The target was a guanylate cyclase domain-containing protein from Mycolicibacterium.

Target sequence: MSEAAPADATFAFVDLSGFTALTEMCGDEEAAHLAGRLVDLTRDSLTPHVSLVKSMGDAVMLHAPNPAQMMATIVALADYAAAEDAFLVLRVGIHHGSAVERHNDFFGHAVNTAARVTALAGAGQAIVTAPILPACEGLGLAIHPLGATSLRNIASPMAVYRVLLPPPRHPLDPVCGIRIDPRTSSYHLRVDGQDVWFCSSRCAERYSANNEGS

Starting minibinder sequence: MKLDLDKVKNKKIKKLKSGDSINYQVRFEVDGEEFTLLARKDGDEFLAYLIREDGNAVVMTFPAEEIEDLVDNDDDEVFEFFVKRMEDKLD

The predicted pose of the binder on its target:
Amino acid sequence: MSEAAPADATFAFVDLSGFTALTEMCGDEEAAHLAGRLVDLTRDSLTPHVSLVKSMGDAVMLHAPNPAQMMATIVALADYAAAEDAFLVLRVGIHHGSAVERHNDFFGHAVNTAARVTALAGAGQAIVTAPILPACEGLGLAIHPLGATSLRNIASPMAVYRVLLPPPRHPLDPVCGIRIDPRTSSYHLRVDGQDVWFCSSRCAERYSANNEGS
Amino acid sequence: MKLDLDKVKNKKIKKLKSGDSINYQVRFEVDGEEFTLLARKDGDEFLAYLIREDGNAVVMTFPAEEIEDLVDNDDDEVFEFFVKRMEDKLD
């Protein structure tokens, strides 16, 4: 009888960059631990009116009434994730639009769009659509237009923007994705004039093999 | 906007230290409105956000040397340091 009216809201998907590679290198137990840490950090980072809708393996889905409220949570979560020892870097997708709430979950075009833009994000990036930009500007985040972009199962190309989240302070191991303190690690290679840091010789060896074969 | 620190309620300070990283998350309430203060040490500076319940925020940076003596000794003074310097920018 009661009809849930469509309403505009902001949706974000947050996942762990490099989760598959970490699972292969460090095993299922460590991967499950990191997925649980993401959920815990997300709960701890929620700001008013933002909710954790559900978790899906190495990802979480968030809801907020507006982009500013969502972005406050995303920045808090990114800051805490960047400070975590041996944790992965986040990837985030954010869209604002119409959806229907049913049984404590959300359905509709806006939810699907948020999920699709997340797939475009690199490590430490959020991919956002135009309604999100004022909130990003208010937080002083760097914004880079990507132009009209085709999204899987979305009929028309959509303007999207890359937003840089607060970066981790130490470089990441490109093989397993964990943060490396350069002052304490002895594993690094110089590639094209830049240092690449690793948690172990295994990761360094894997990188050299992939770089030569790739 | 000015925040009356004598009216602060339900203040919860979470501090995370990891290596040379320091992060503060402070949740608090003034006159029925919830606020969030986030502050992160990044090298010689702190990057701080003072966020209203509706998500509007002030973002500022501060030399870490202005805060260093407080960081290990008095989390309440760290909180007050940021709020007093950032509140004038709230709408």

All complexes were modeled, and the binding outcomes drawn from them are predictions rather than measurements.

The first design carried D69->E, at a binder helix position with no steady target contact. This variant was predicted to engage the target about as strongly as the starting binder, which remained the reference, the best design so far. The glutamate made no steady contact either, which probably explains the tie, although binder R40 gained packing against target D79.

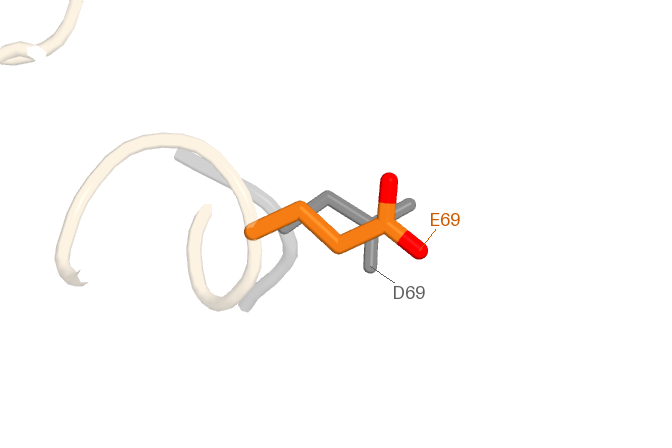
Binder D69->E, with the old side chain in gray and the new in orange; target residues, blue in close-ups, are too distant to appear. Dashes in these pictures mark polar contacts in a single prediction; the discussion ignores those that don't recur across predictions.

The replacement E34->R reversed the charge of a residue on the binder's third strand that lay against target P48. Predicted binding improved, and this design became the reference. The arginine rested on the same proline, so the contacts did not explain the gain; a positive charge may simply suit this surface better.

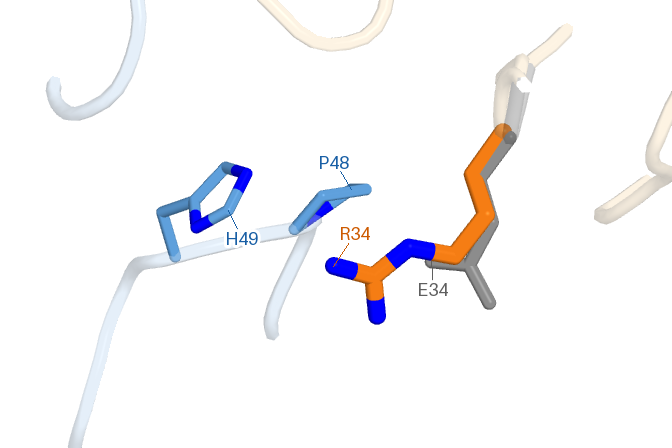
Binder E34->R beside target P48 and H49.

On the second strand, N23->I removed an amide that hydrogen-bonded to target D79. The binder carrying it underperformed the reference in predicted binding. Isoleucine packed against target D79, Y80 and A83, and binder D20 gained a salt bridge to target R183, while binder L16 and R40 lost their packing on target Y80 and R169, respectively. The new contacts apparently did not repay the lost hydrogen bond and packing.

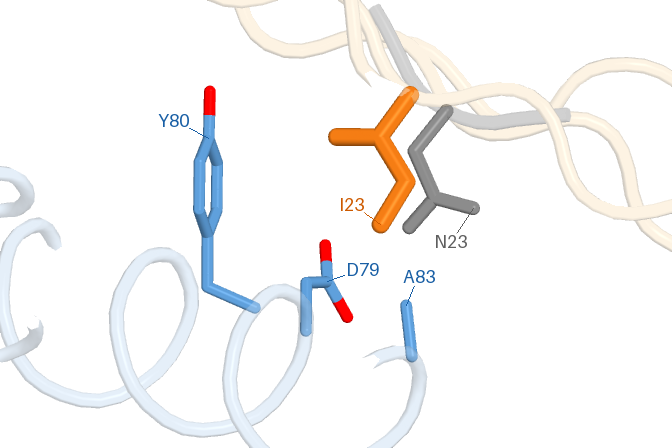
Binder N23->I with target D79, Y80 and A83.

E53->L changed a binder loop residue that packed against target P48 and H49, hydrogen-bonded to H49, and bonded through its backbone to target Q69. Introducing it gave far looser predicted binding. The model could not place the binder with confidence. Leucine offers similar bulk but no side-chain hydrogen bond, suggesting that the polar link to H49 mattered.

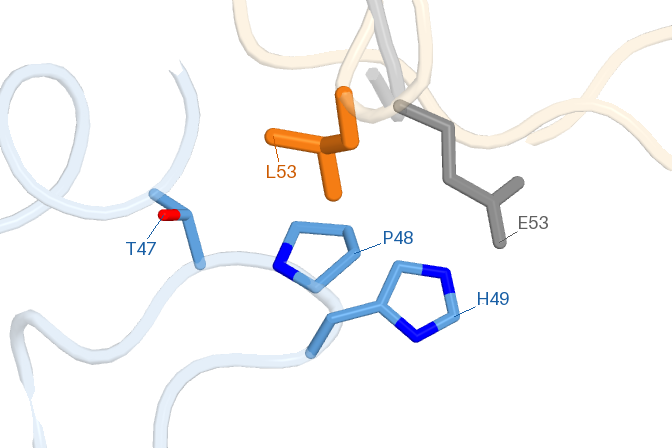
Binder E53->L, overlaid on the reference's pose, with target T47, P48 and H49.

The next design combined N23->I/R34->K/V59->M. In the reference, binder N23 bonded to target D79, R34 lay on target P48, and V59 met target L139. The variant was predicted to engage the target far less strongly, and no reliable arrangement emerged. N23->I had already been unfavorable alone, but the further loss could not be assigned to either companion.

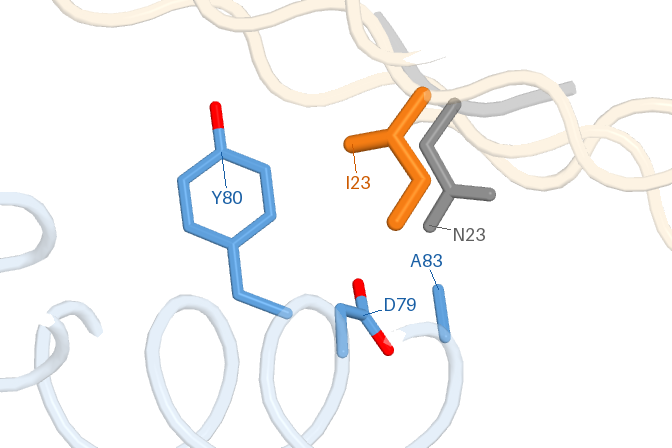
Binder N23->I near target D79, Y80 and A83.

R34->V put a short, branched side chain where the binder's arginine met target P48. Predicted binding suffered. Valine still reached the proline, and binder D42 gained contact with target R169, so touching P48 seemed to be only part of what arginine supplied.

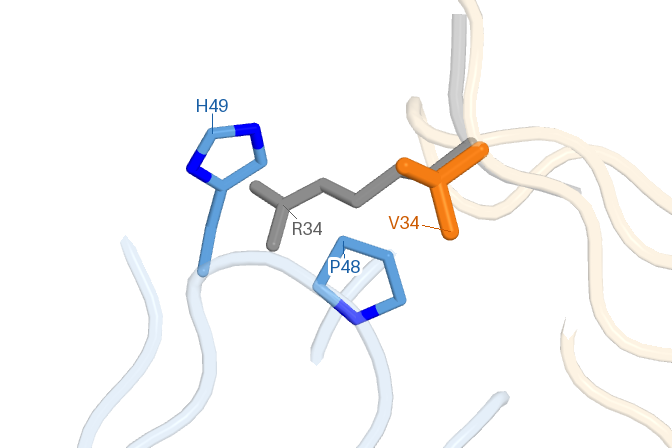
Binder R34->V beside target P48 and H49.

Q25->A shortened a second-strand residue that hydrogen-bonded to the backbone of target A76 and leaned on target Y80. This binder fell short of the reference in modeled binding. Alanine kept the Y80 contact but lost the bond, and binder R40 no longer packed against target R169. The glutamine's reach and amide probably helped seat the strand on the target helix.

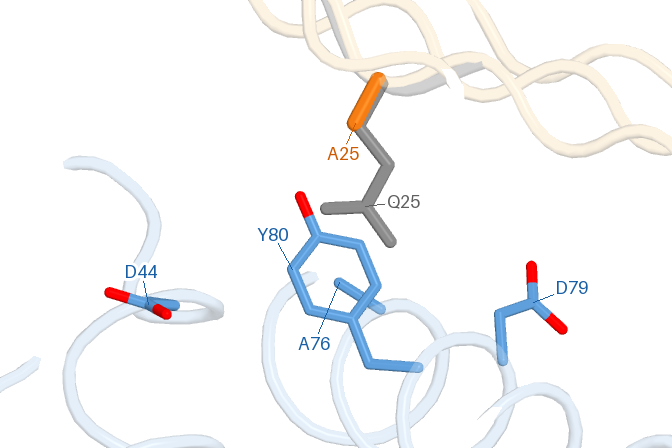
Binder Q25->A with target D44, A76, D79 and Y80.

R34->W exchanged the binder arginine on target P48 for a large aromatic ring. With it came looser predicted binding. Tryptophan also contacted P48, as glutamate and valine had. Since all three trailed arginine, its advantage more likely lay in its charge or flexible reach than in hydrophobic surface.

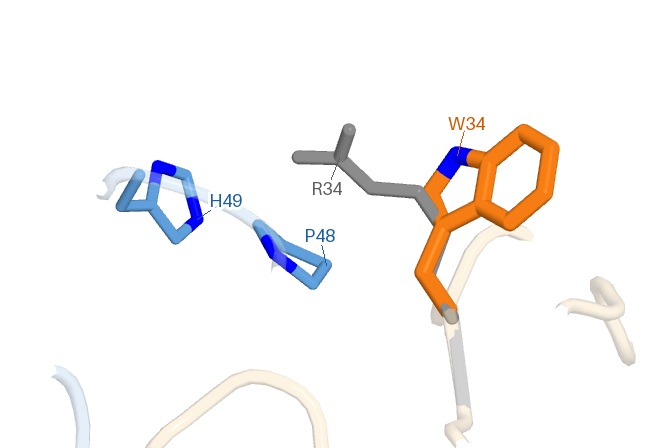
Binder R34->W beside target P48 and H49.

E53->K reversed the charge of the binder loop residue that contacted target P48, H49 and Q69. The lysine variant was expected to engage the target far less strongly than the reference, and its placement was uncertain. Lysine's charged amine cannot accept a hydrogen bond from histidine as a carboxylate can, a plausible cause of the loss.

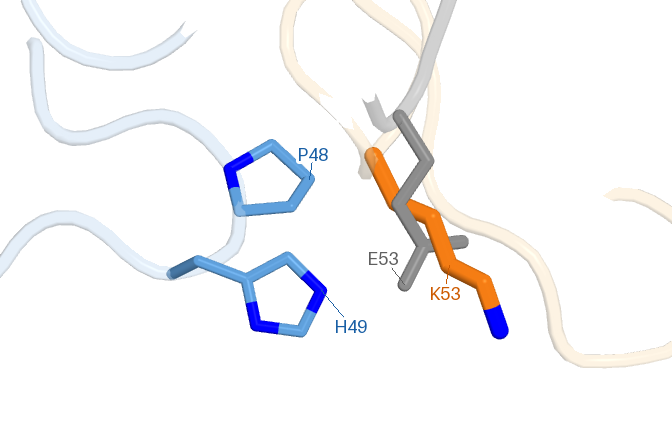
Binder E53->K with target P48 and H49.

K14->M/R34->Q/G55->S altered three binder strands. K14 had formed a salt bridge with target D44, R34 had rested on target P48, and G55 had only grazed target A68 and Q69. Computed binding suffered badly, leaving no dependable complex to inspect. Losing two positive charges or crowding the glycine site could each have contributed, but the design did not separate them.

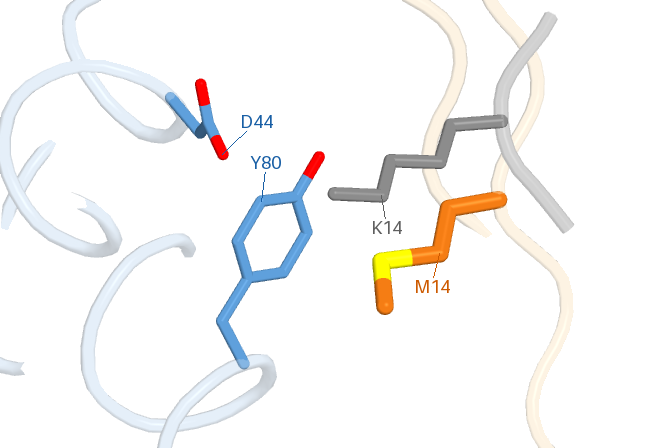
Binder K14->M with target D44 and Y80.

E53->R placed a long, basic side chain where the binder's glutamate bonded to target H49 and packed against target P48. This binder greatly underperformed the reference in the predictions and could not be positioned reliably. Like lysine, arginine donates hydrogen bonds, which strengthened the inference that the site favored an acceptor or a negative charge.

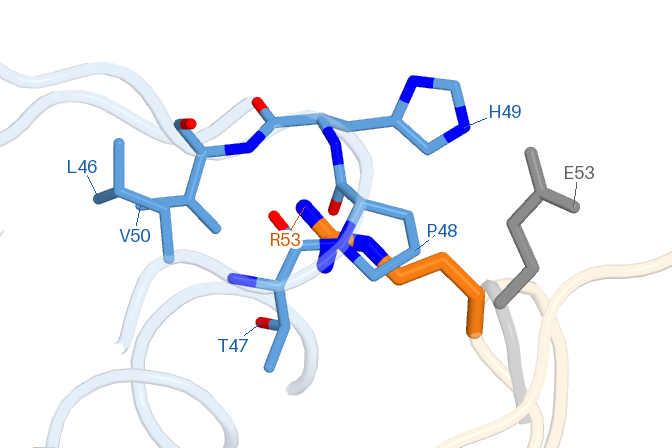
Binder E53->R, overlaid on the reference's pose, with target L46, T47, P48, H49 and V50.

Another design carried R27->V/R40->Q/D54->S. Binder R27 had bonded to the backbone of target D44, and binder D54 had brushed target N66, A68 and Q69. Binder R40 had formed a salt bridge with target D79 while lying against target P166 and the like-charged R169. Together the replacements gave much looser predicted binding, with no trustworthy pose. Removing both the backbone bond and the salt bridge probably outweighed any relief of repulsion, though no replacement was tested alone.

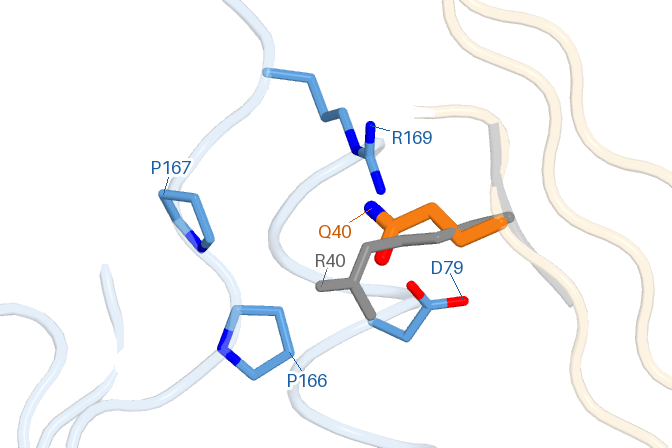
Binder R40->Q, overlaid on the reference's pose, with target D79, P166, P167 and R169.

E53->V put a small hydrophobic residue at the binder position touching target P48, H49 and Q69. The variant was predicted to engage the target far more weakly, and again its position was unresolved. Valine shared with leucine, lysine and arginine the lack of a carboxylate, the simplest explanation for all four results.

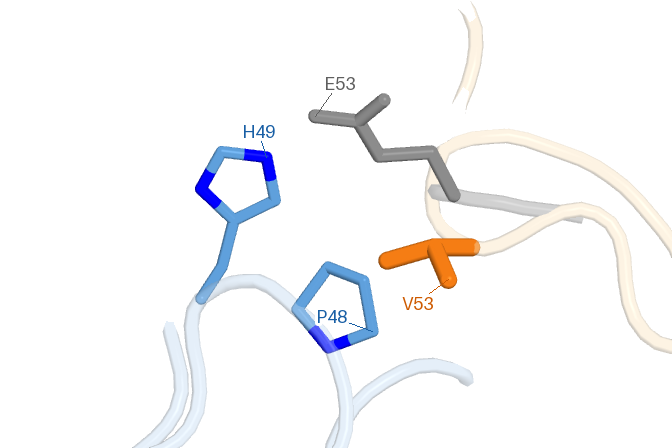
Binder E53->V, overlaid on the reference's pose, with target P48 and H49.

In S21->L/R27->K/N56->E, binder S21 and N56 had made only glancing contact with target R169 and A68, respectively, while R27 had bonded to the backbone of target D44. Predicted binding improved, and all three replacements joined R34 in the new reference. Leucine packed against target A83 and R169, lysine bonded to the backbones of target D44 and L46, and glutamate had no lasting contact. The added packing and an amine shared between backbone carbonyls were both plausible contributors, but the credit belonged to the set.

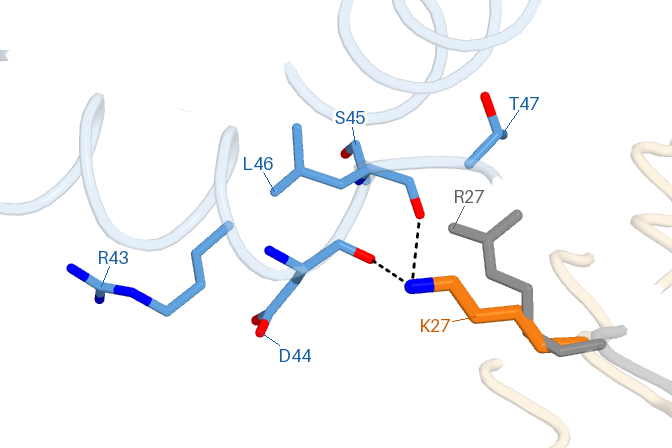
Binder R27->K with target R43, D44, S45, L46 and T47.

E53->L was then made in this reference, where the binder's glutamate still contacted target P48, H49 and Q69. The resulting binder fell far below the reference in predicted binding and had no well-defined placement. The gains elsewhere apparently had not made the bond to H49 dispensable.

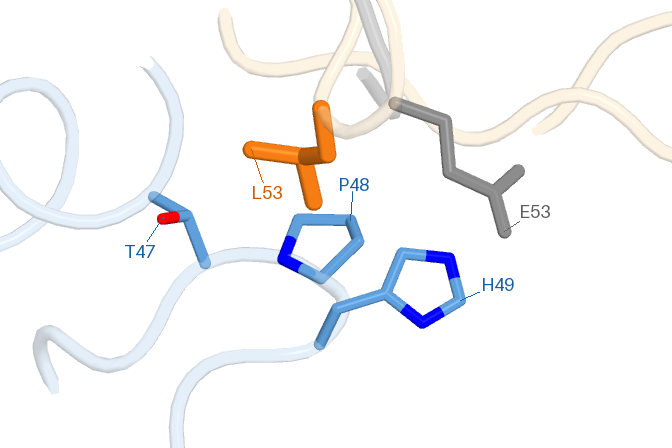
Binder E53->L, overlaid on the reference's pose, near target T47, P48 and H49.

On the binder's fourth strand, Y49->R replaced a ring that packed against target V75 and L139. Introducing it gave much tighter predicted binding, and this design became the reference. Arginine kept both contacts and added a hydrogen bond to the backbone of L139, which binder I51 now touched as well. Its aliphatic stem probably covered the hydrophobic patch while its polar tip reached a carbonyl at the end of the target helix.

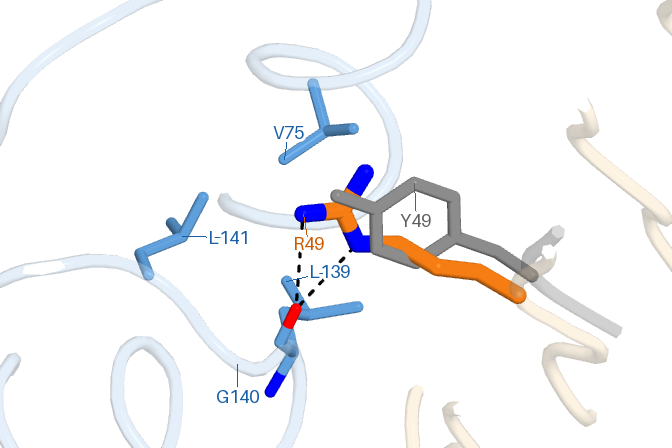
Binder Y49->R with target V75, L139, G140 and L141.

R49->F/G55->Q/A57->H exchanged that arginine on target V75 and L139 and enlarged two small binder residues. G55 had skimmed target A68 and Q69, and A57 had skimmed target G138 and L139. The variant was predicted to engage the target far less strongly, with no credible pose. Because tyrosine at binder position 49 had supported a complex, crowding at 55 or 57 may have compounded the lost hydrogen bond, though neither was isolated.

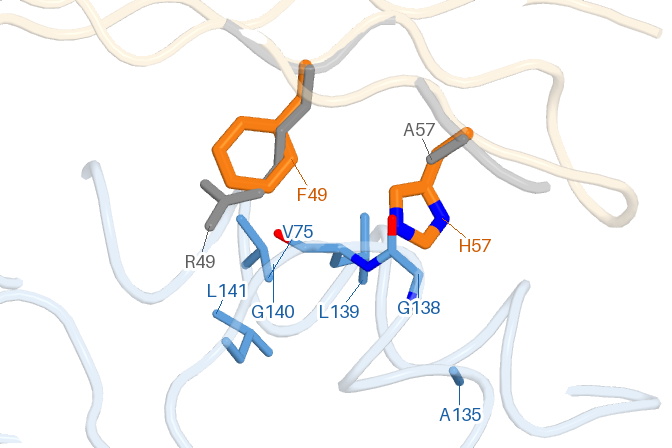
Binder R49->F/A57->H, overlaid on the reference's pose, with target V75, A135, G138, L139, G140 and L141.

The best design overall carried S21->L/R27->K/E34->R/Y49->R/N56->E. It was predicted to bind far better than the starting binder, through a confidently modeled interface.

Final sequence: MKLDLDKVKNKKIKKLKSGDLINYQVKFEVDGERFTLLARKDGDEFLARLIREDGEAVVMTFPAEEIEDLVDNDDDEVFEFFVKRMEDKLD

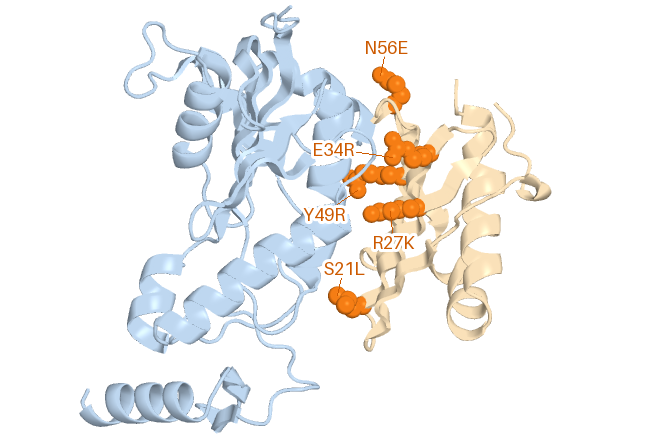
The final complex, with the target in pale blue, the binder in pale orange and side chains that differ from the start as orange spheres.

For this target, the predictions favored a binder sheet combining hydrophobic packing with well-placed polar groups. The clearest preferences were glutamate at binder position 53, bonding to target H49, and arginine at 49, covering target V75 and L139 while bonding to the backbone. Arginine was also preferred at binder position 34 by target P48, as were the amides of binder N23 and Q25 near target D79 and Y80.

Binder L21 against target A83 and R169, K27 at the backbones of target D44 and L46, and R40 paired with target D79 had support only from combined replacements. Binder L38, I51 and V59 supplied modeled hydrophobic contact across target A72, V75, A76 and L139. The predictions argued against hydrophobic or basic residues at binder position 53, glutamate, valine or tryptophan at 34, and trading the amides at 23 or 25 for nonpolar groups. More tentatively, they favored keeping binder positions 55 and 57 small.